Engineer: How does a small helical protein grip a set of strands lined with acidic side chains, with tryptophans among them? That is the problem at this site on an acyl-CoA transferase from Alphaproteobacteria.

The target sequence is: MSKRLDVLTAVRALVKAALPAADVFGLEPGDEAPARISPGGRVVIRTGDMVETDVDLSPVFYWYDHRIPLEFTAPSEEALDAMFVAIGTAVDADRTLGGLCEWIEPTGPMTEDLHVAGGSSPRGGDTAIVASYGTPNPLT

The starting minibinder is: SADEEAEAAARAIRRLLRKLERMIDEGNSDAAPFLEYIEGLYADYREEHPGDPGFDENAREFDAGIEEAERRLAQ

The two are predicted to dock like this:
Amino acid sequence: MSKRLDVLTAVRALVKAALPAADVFGLEPGDEAPARISPGGRVVIRTGDMVETDVDLSPVFYWYDHRIPLEFTAPSEEALDAMFVAIGTAVDADRTLGGLCEWIEPTGPMTEDLHVAGGSSPRGGDTAIVASYGTPNPLT
Amino acid sequence: SADEEAEAAARAIRRLLRKLERMIDEGNSDAAPFLEYIEGLYADYREEHPGDPGFDENAREFDAGIEEAERRLAQ
């Protein structure tokens, strides 16, 4: 497996461990989010993009920041906030993904207002984990 | 070799200090815990490699970079 896929897999594991009551989707074939939101909320993990940040030349080694989007849906604002806090806490507890990365960091959340009038509605929000790591070859 | 390990450690600290500078420039709230991470790596470097070629020059560079980052974060 490539380093990129190993990192994505470790992020998925971190999210699942931090949010045991949430449904976690993405990164797997046929992984579809149902229309109904479970009480523990939902996180969809996207593959995101890698940006080369540095190159060592002796020996050649490529360094990246890999932004891995996390898309949240929760039954309430309080539930959404609890999900963000859990992810932030999990990142603080494992800043290297068990040594797989040089560093990981969460981004500040972005939440979306619903434009349709209604009472209690599900809340959506996005954040990301940015994983910093390197490889001797960009495709491995 | 010990020389190769020292060079690799120094390259890593230098690279991480560049990342820290970008984080501070962008207002990334993780800059402070990232600085703490760098300080730990630098402490290991000082303990493990103090007699290696280039250590004194690298230590001056890293001390200056950390001091400047601390100053900027305290603002």

Analyst: Every structure and outcome here reflects how a prediction model sees the interface, and none is a laboratory measurement. Each design makes one replacement in the binder and is compared with the parent, the best design so far.

Engineer: Binder F34, in helix 2, rests against target W103. What comes of F to L at position 34?

Analyst: The modelled interface improves greatly, and this design becomes the parent. L34 still meets W103, while binder R22 gains a salt bridge to target D65 and binder M23 contacts target E105. Binder N28 loses its hydrogen bond to E105, and binder Y37 its contacts with target E102. The smaller side chain may let the helices settle differently.

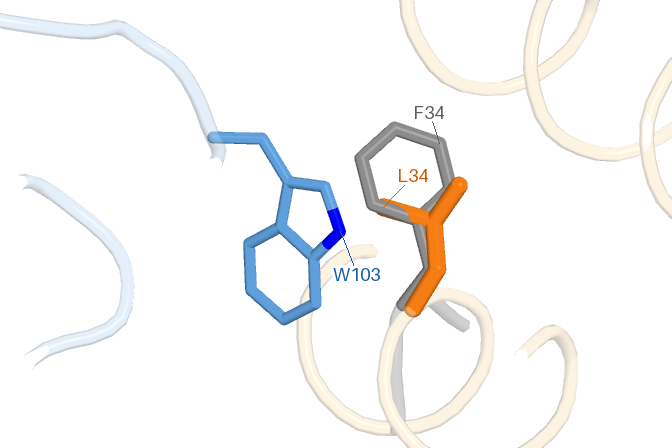
F to L at position 34 beside target W103, with the old side chain gray, the new one orange and target residues blue. Only one of the repeated predictions is pictured each time, with dashes for its possible hydrogen bonds; the text goes by what most predictions agree on, which may be fewer bonds.

Engineer: In helix 1, R22 lies against target T53 as well as pairing with D65. How does R to Y at position 22 fare?

Analyst: It ranks far worse. The model cannot place the binder reliably, so there are no new contacts to read. Losing the positive charge near D65 is a plausible cause.

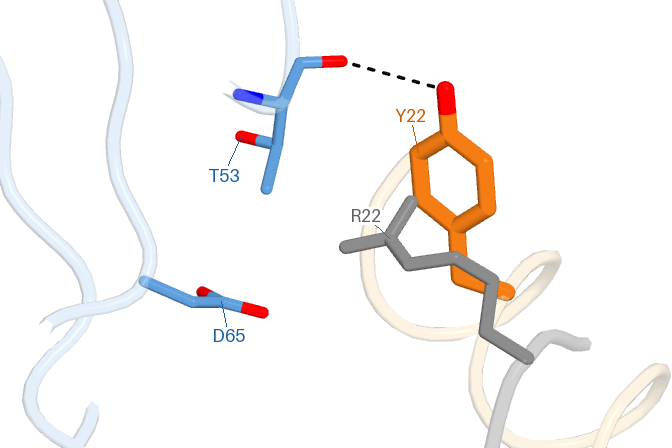
R to Y at position 22, with target T53 and D65.

Engineer: Binder Y37, in helix 2, also leans on target W103. What about Y to V at position 37?

Analyst: Predicted affinity decreases sharply. Valine still touches W103, but probably cannot substitute for the reach and broad face of an aromatic ring.

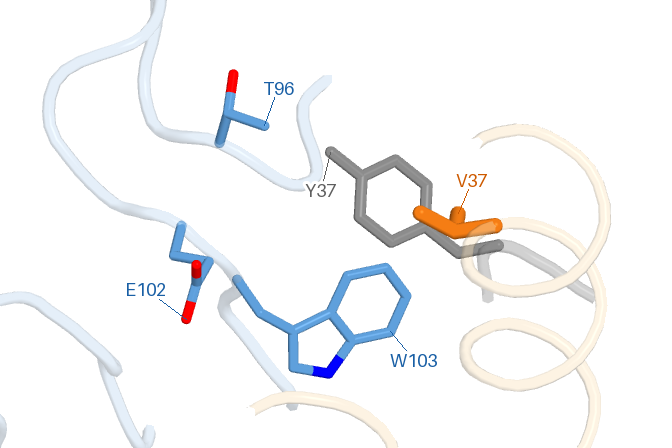
Y to V at position 37, with target T96, E102 and W103.

Engineer: And L to I at position 34, where leucine sits against target W103?

Analyst: The ranking is about the same, and the parent keeps leucine. Isoleucine holds the W103 contact. Binder K19 and P33 gain packing against target S132 and R95 respectively, while binder D30 nears the like charge of target D92. Either isomer seems to fill the space adequately.

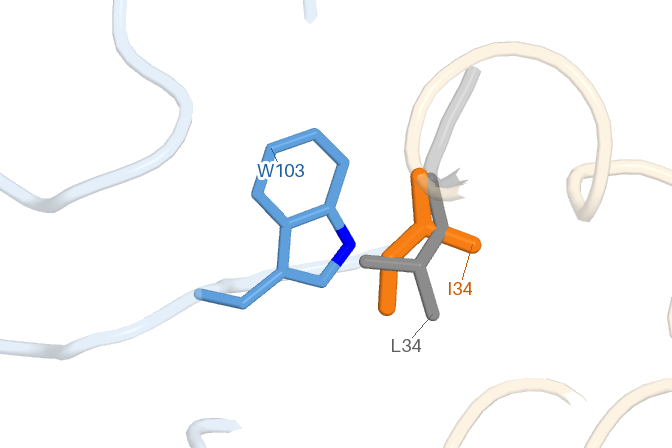
L to I at position 34, with target W103.

Engineer: Binder K19, in helix 1, forms salt bridges with target D65 and E105 and a hydrogen bond with S132. What follows from K to N at position 19?

Analyst: That design is far less likely to bind, by the model, and no dependable arrangement emerges. Asparagine is short and neutral, so presumably it cannot serve those acidic partners.

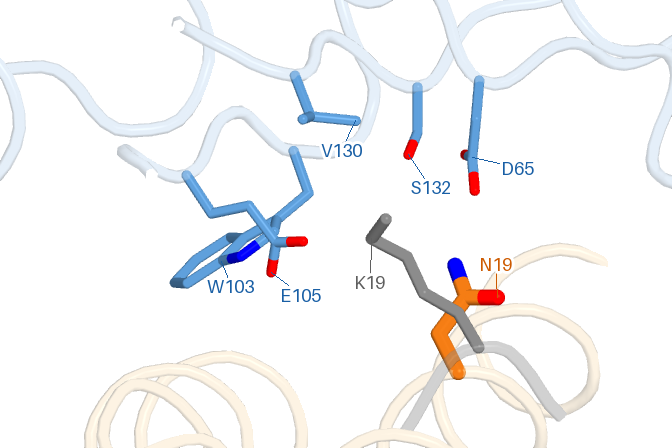
K to N at position 19, with target D65, W103, E105, V130 and S132.

Engineer: Back at the leucine against target W103, what does L to V at position 34 do?

Analyst: The modelled interaction gets much weaker, although valine still contacts W103. Since isoleucine is tolerated, branching is unlikely to be the trouble. Size fits better as an explanation, with valine too small and phenylalanine too bulky.

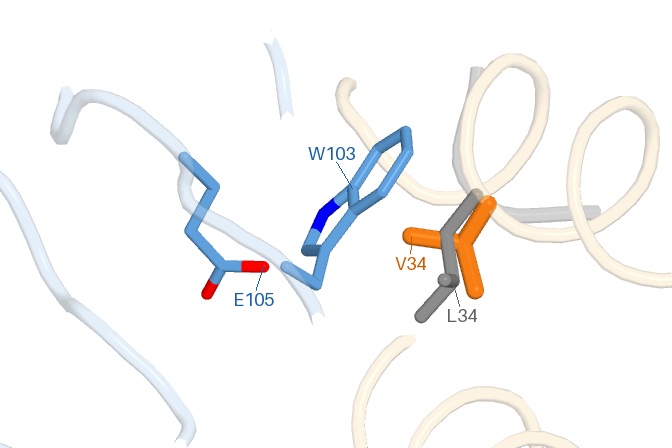
L to V at position 34, with target W103 and E105.

Engineer: Binder R18, in helix 1, makes a salt bridge with target D54. How about R to Y at position 18?

Analyst: The modelled interface deteriorates badly. Tyrosine only grazes D54, and binder R15 loses its salt bridge to target E102. New packing of binder R11 against target D56, and of K19 against target S132, apparently cannot make up for the missing charge.

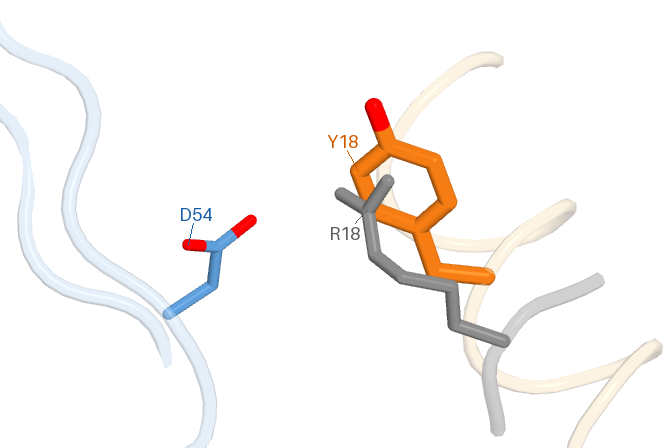
R to Y at position 18, with target D54.

Engineer: N28, in a binder loop, now just brushes target E105. What happens with N to D at position 28?

Analyst: It ranks worse than the parent. D28 puts a negative charge near E105, binder K19 loses its hydrogen bond to target S132, and binder R22 its salt bridge to target D65. Repulsion probably disturbs the neighboring contacts.

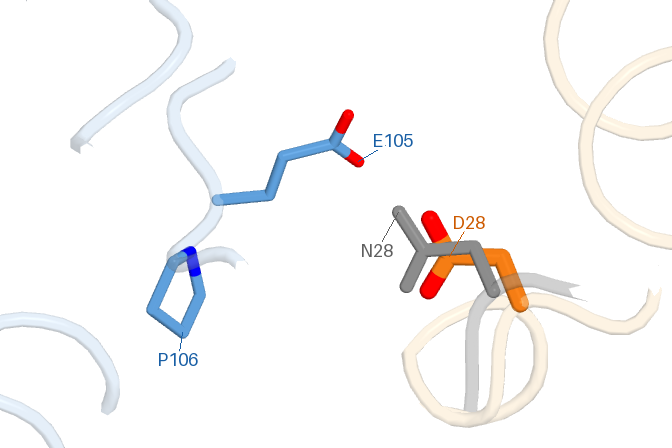
N to D at position 28, with target E105 and P106.

Engineer: Binder D30, in helix 2, pairs with target R95 and lies close to target E105. What of D to N at position 30?

Analyst: Predicted affinity increases, and the replacement is carried forward. N30 rests against E105 and hydrogen-bonds to the backbone of target P106. Binder Y37 gains contact with target T96 and a hydrogen bond to the E102 backbone. Relief from repulsion seems to outweigh losing the R95 pairing, along with binder R22's bridge to D65 and binder M23's packing against E105.

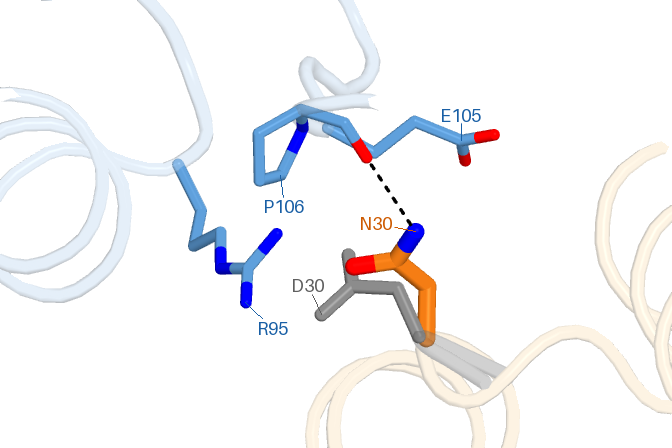
D to N at position 30, with target R95, E105 and P106.

Engineer: That leaves M23, in helix 1, in only faint contact with target W103 and E105. How does M to H at position 23 turn out?

Analyst: The modelled interaction gets much stronger, making this the new parent. H23 lies against E105 and hydrogen-bonds to it. A polar ring likely suits that carboxylate better than methionine, which has no side-chain donor.

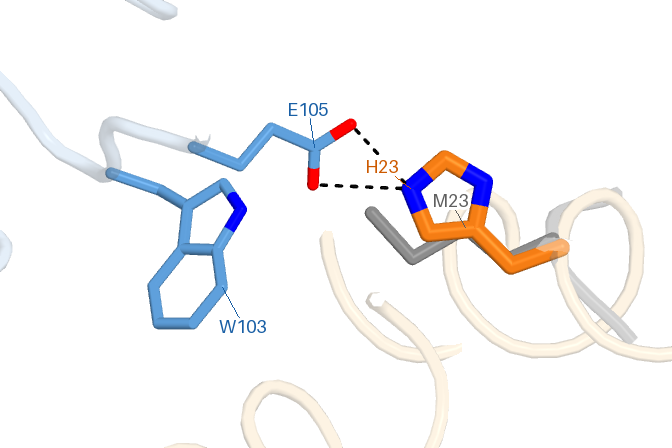
M to H at position 23, with target W103 and E105.

Engineer: In this parent, N30 touches target E105 and bonds to the P106 backbone. What does N to D at position 30 give?

Analyst: A far worse ranking. The salt bridge to target R95 returns, but so does the like charge beside E105, and binder Y37 loses its backbone bond to target E102. This supports the inference that an acid here costs more than it earns.

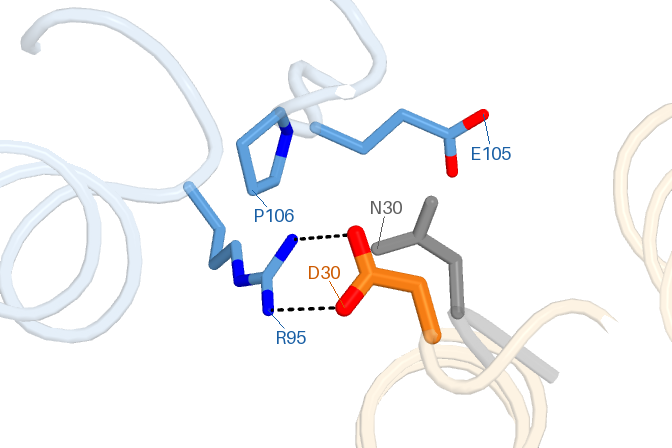
N to D at position 30, with target R95, E105 and P106.

Engineer: Binder L16, in helix 1, sits against target E102. And L to Y at position 16?

Analyst: The modelled interface deteriorates. Tyrosine hydrogen-bonds to E102 and reaches target W103 and S132, and binder R11 gains packing against target D56. However, binder K19 loses its hold on W103 and S132, and binder R15 its salt bridge to D56. The larger ring may crowd the lysine out.

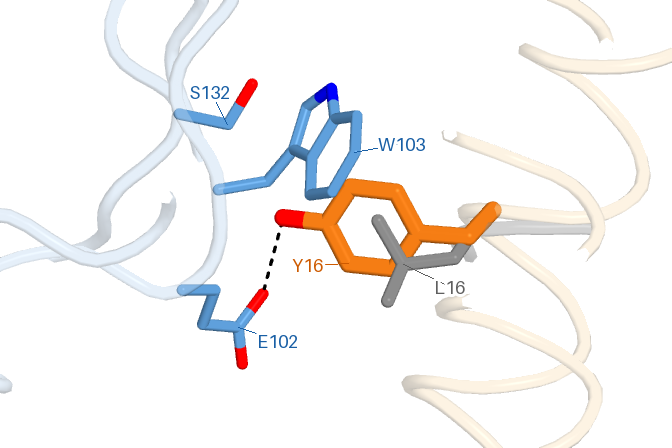
L to Y at position 16, with target E102, W103 and S132.

Engineer: A turn earlier, binder A12 hardly reaches target E102. What about A to S at position 12?

Analyst: Predicted affinity is essentially unchanged, so alanine stays. Serine hydrogen-bonds to E102, but binder Y37 loses its contacts with target T96 and the E102 backbone. The gain and losses may cancel.

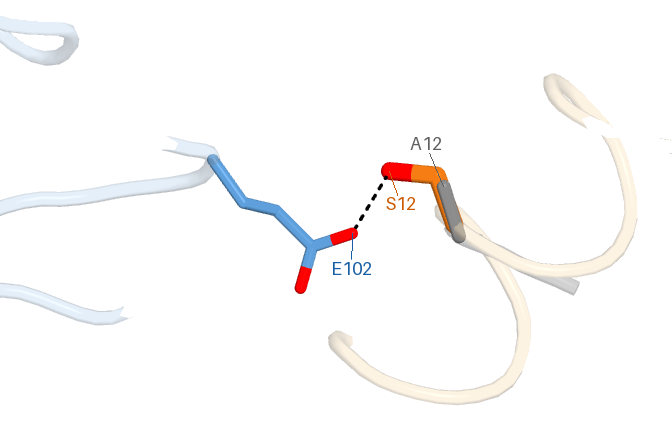
A to S at position 12, with target E102.

Engineer: From the same light touch on E102, where does A to L at position 12 lead?

Analyst: The design is less likely to bind, by the model. Leucine lies against E102, and the contacts alone do not explain the decline. Covering a carboxylate with hydrocarbon may be costly.

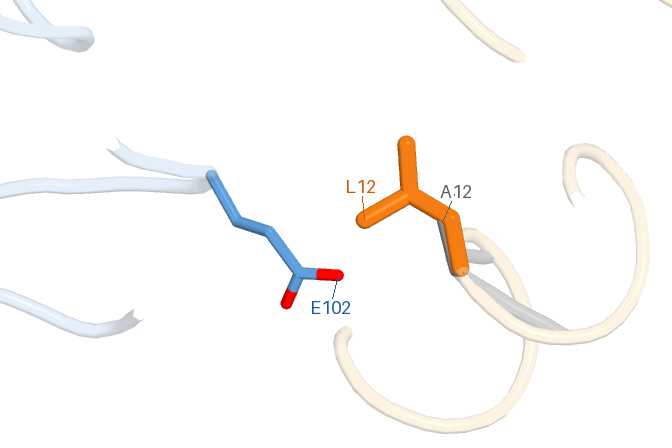
A to L at position 12, with target E102.

Engineer: Binder K19 now pairs with target D65, lies along W103 and hydrogen-bonds to S132. How does K to A at position 19 compare?

Analyst: It ranks far below the parent, and the model finds no convincing placement. A methyl group offers no charge, reach or hydrogen bond, which suggests the lysine is an anchor.

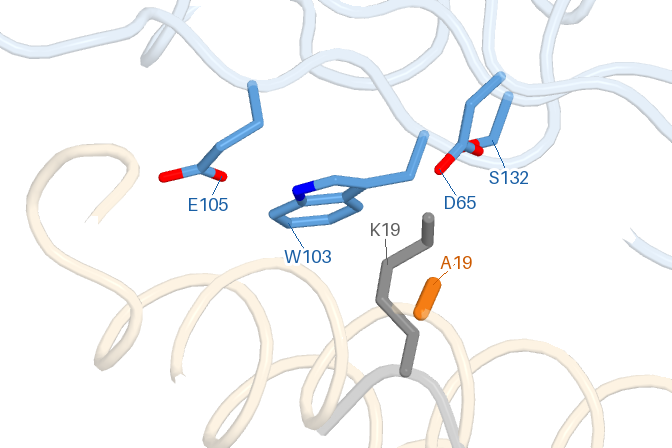
K to A at position 19, with target D65, W103, E105 and S132.

Engineer: What about A to I at position 12, where alanine skims target E102?

Analyst: The modelled interaction gets weaker. Isoleucine contacts E102, but binder L16 no longer does. Binder R11 also loses a salt bridge to target D56, and binder R15 its packing against target D54. As with leucine, nonpolar bulk seems unwelcome here.

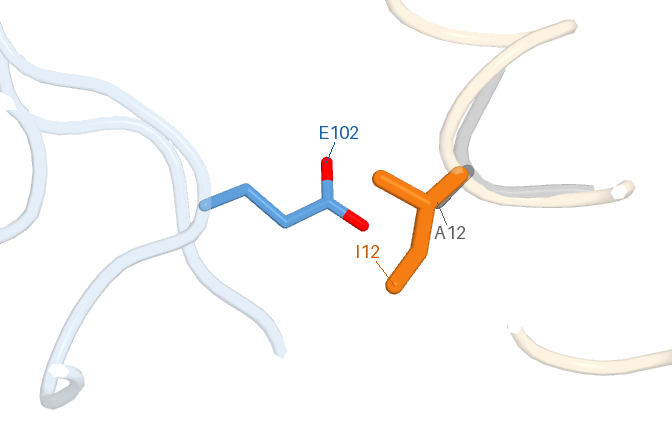
A to I at position 12, with target E102.

Engineer: Binder R18 still pairs with target D54. What is the effect of R to K at position 18?

Analyst: The two rank about level, and the parent keeps arginine. Lysine makes only marginal contact with D54. Set beside the tyrosine result, this suggests that positive charge matters more than that particular salt bridge.

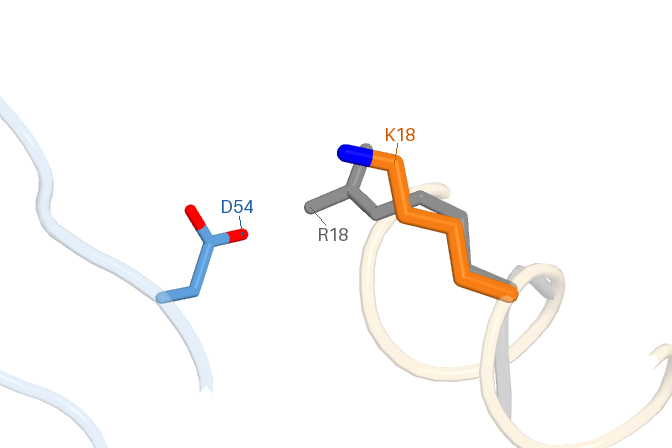
R to K at position 18, with target D54.

Engineer: And K to H at position 19, replacing the lysine that engages target D65, W103 and S132?

Analyst: Predicted affinity decreases. Histidine only brushes those residues and target E105. Being shorter and mostly neutral, it probably cannot reproduce lysine's pairing with D65.

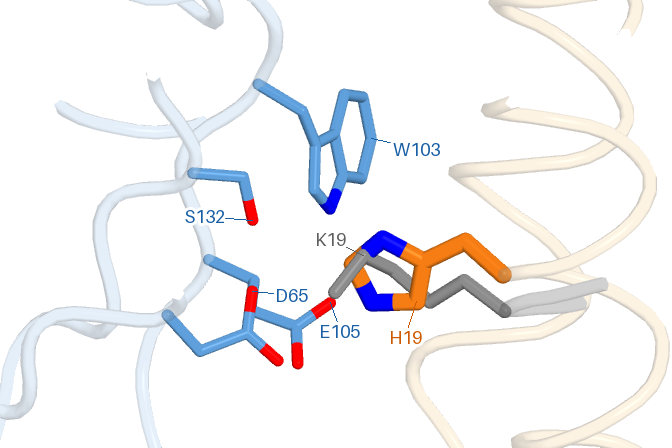
K to H at position 19, with target D65, W103, E105 and S132.

Engineer: Which design ranks best overall?

Analyst: The one combining F to L at position 34, D to N at position 30 and M to H at position 23. It ranks far better than the start, and its interface is predicted with confidence.

Its sequence is: SADEEAEAAARAIRRLLRKLERHIDEGNSNAAPLLEYIEGLYADYREEHPGDPGFDENAREFDAGIEEAERRLAQ

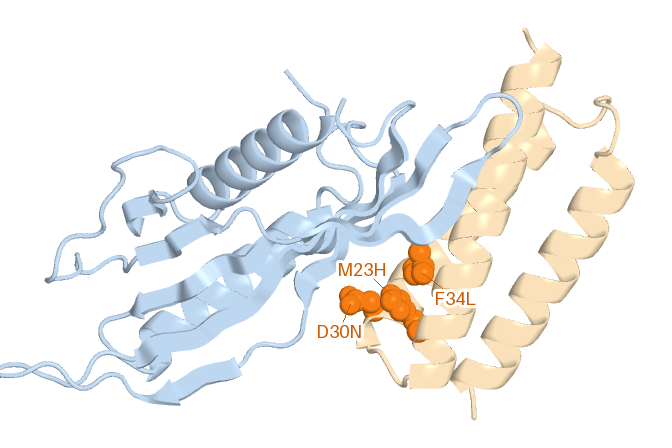
The whole final complex, with the target pale blue, the binder pale orange and the side chains that differ from the start as orange spheres.

Engineer: So what does this target want from a binder?

Analyst: The predictions favor long, positive side chains along helix 1, with binder R11, R15 and R18 facing the acidic patch of target D54, D56 and E102. Lysine also serves at position 18, and at position 19 it outranks every alternative tried, engaging target D65, W103 and S132. Near target E105, the model prefers hydrogen-bonding side chains without negative charge, as in binder H23 and N30. Against target W103, it favors leucine or isoleucine at binder position 34 and tyrosine at 37.

On the binder, the predictions argue against acids at 28 or 30, bulky nonpolar residues at 12, tyrosine at 16, 18 or 22, phenylalanine at 34, and valine at 34 or 37.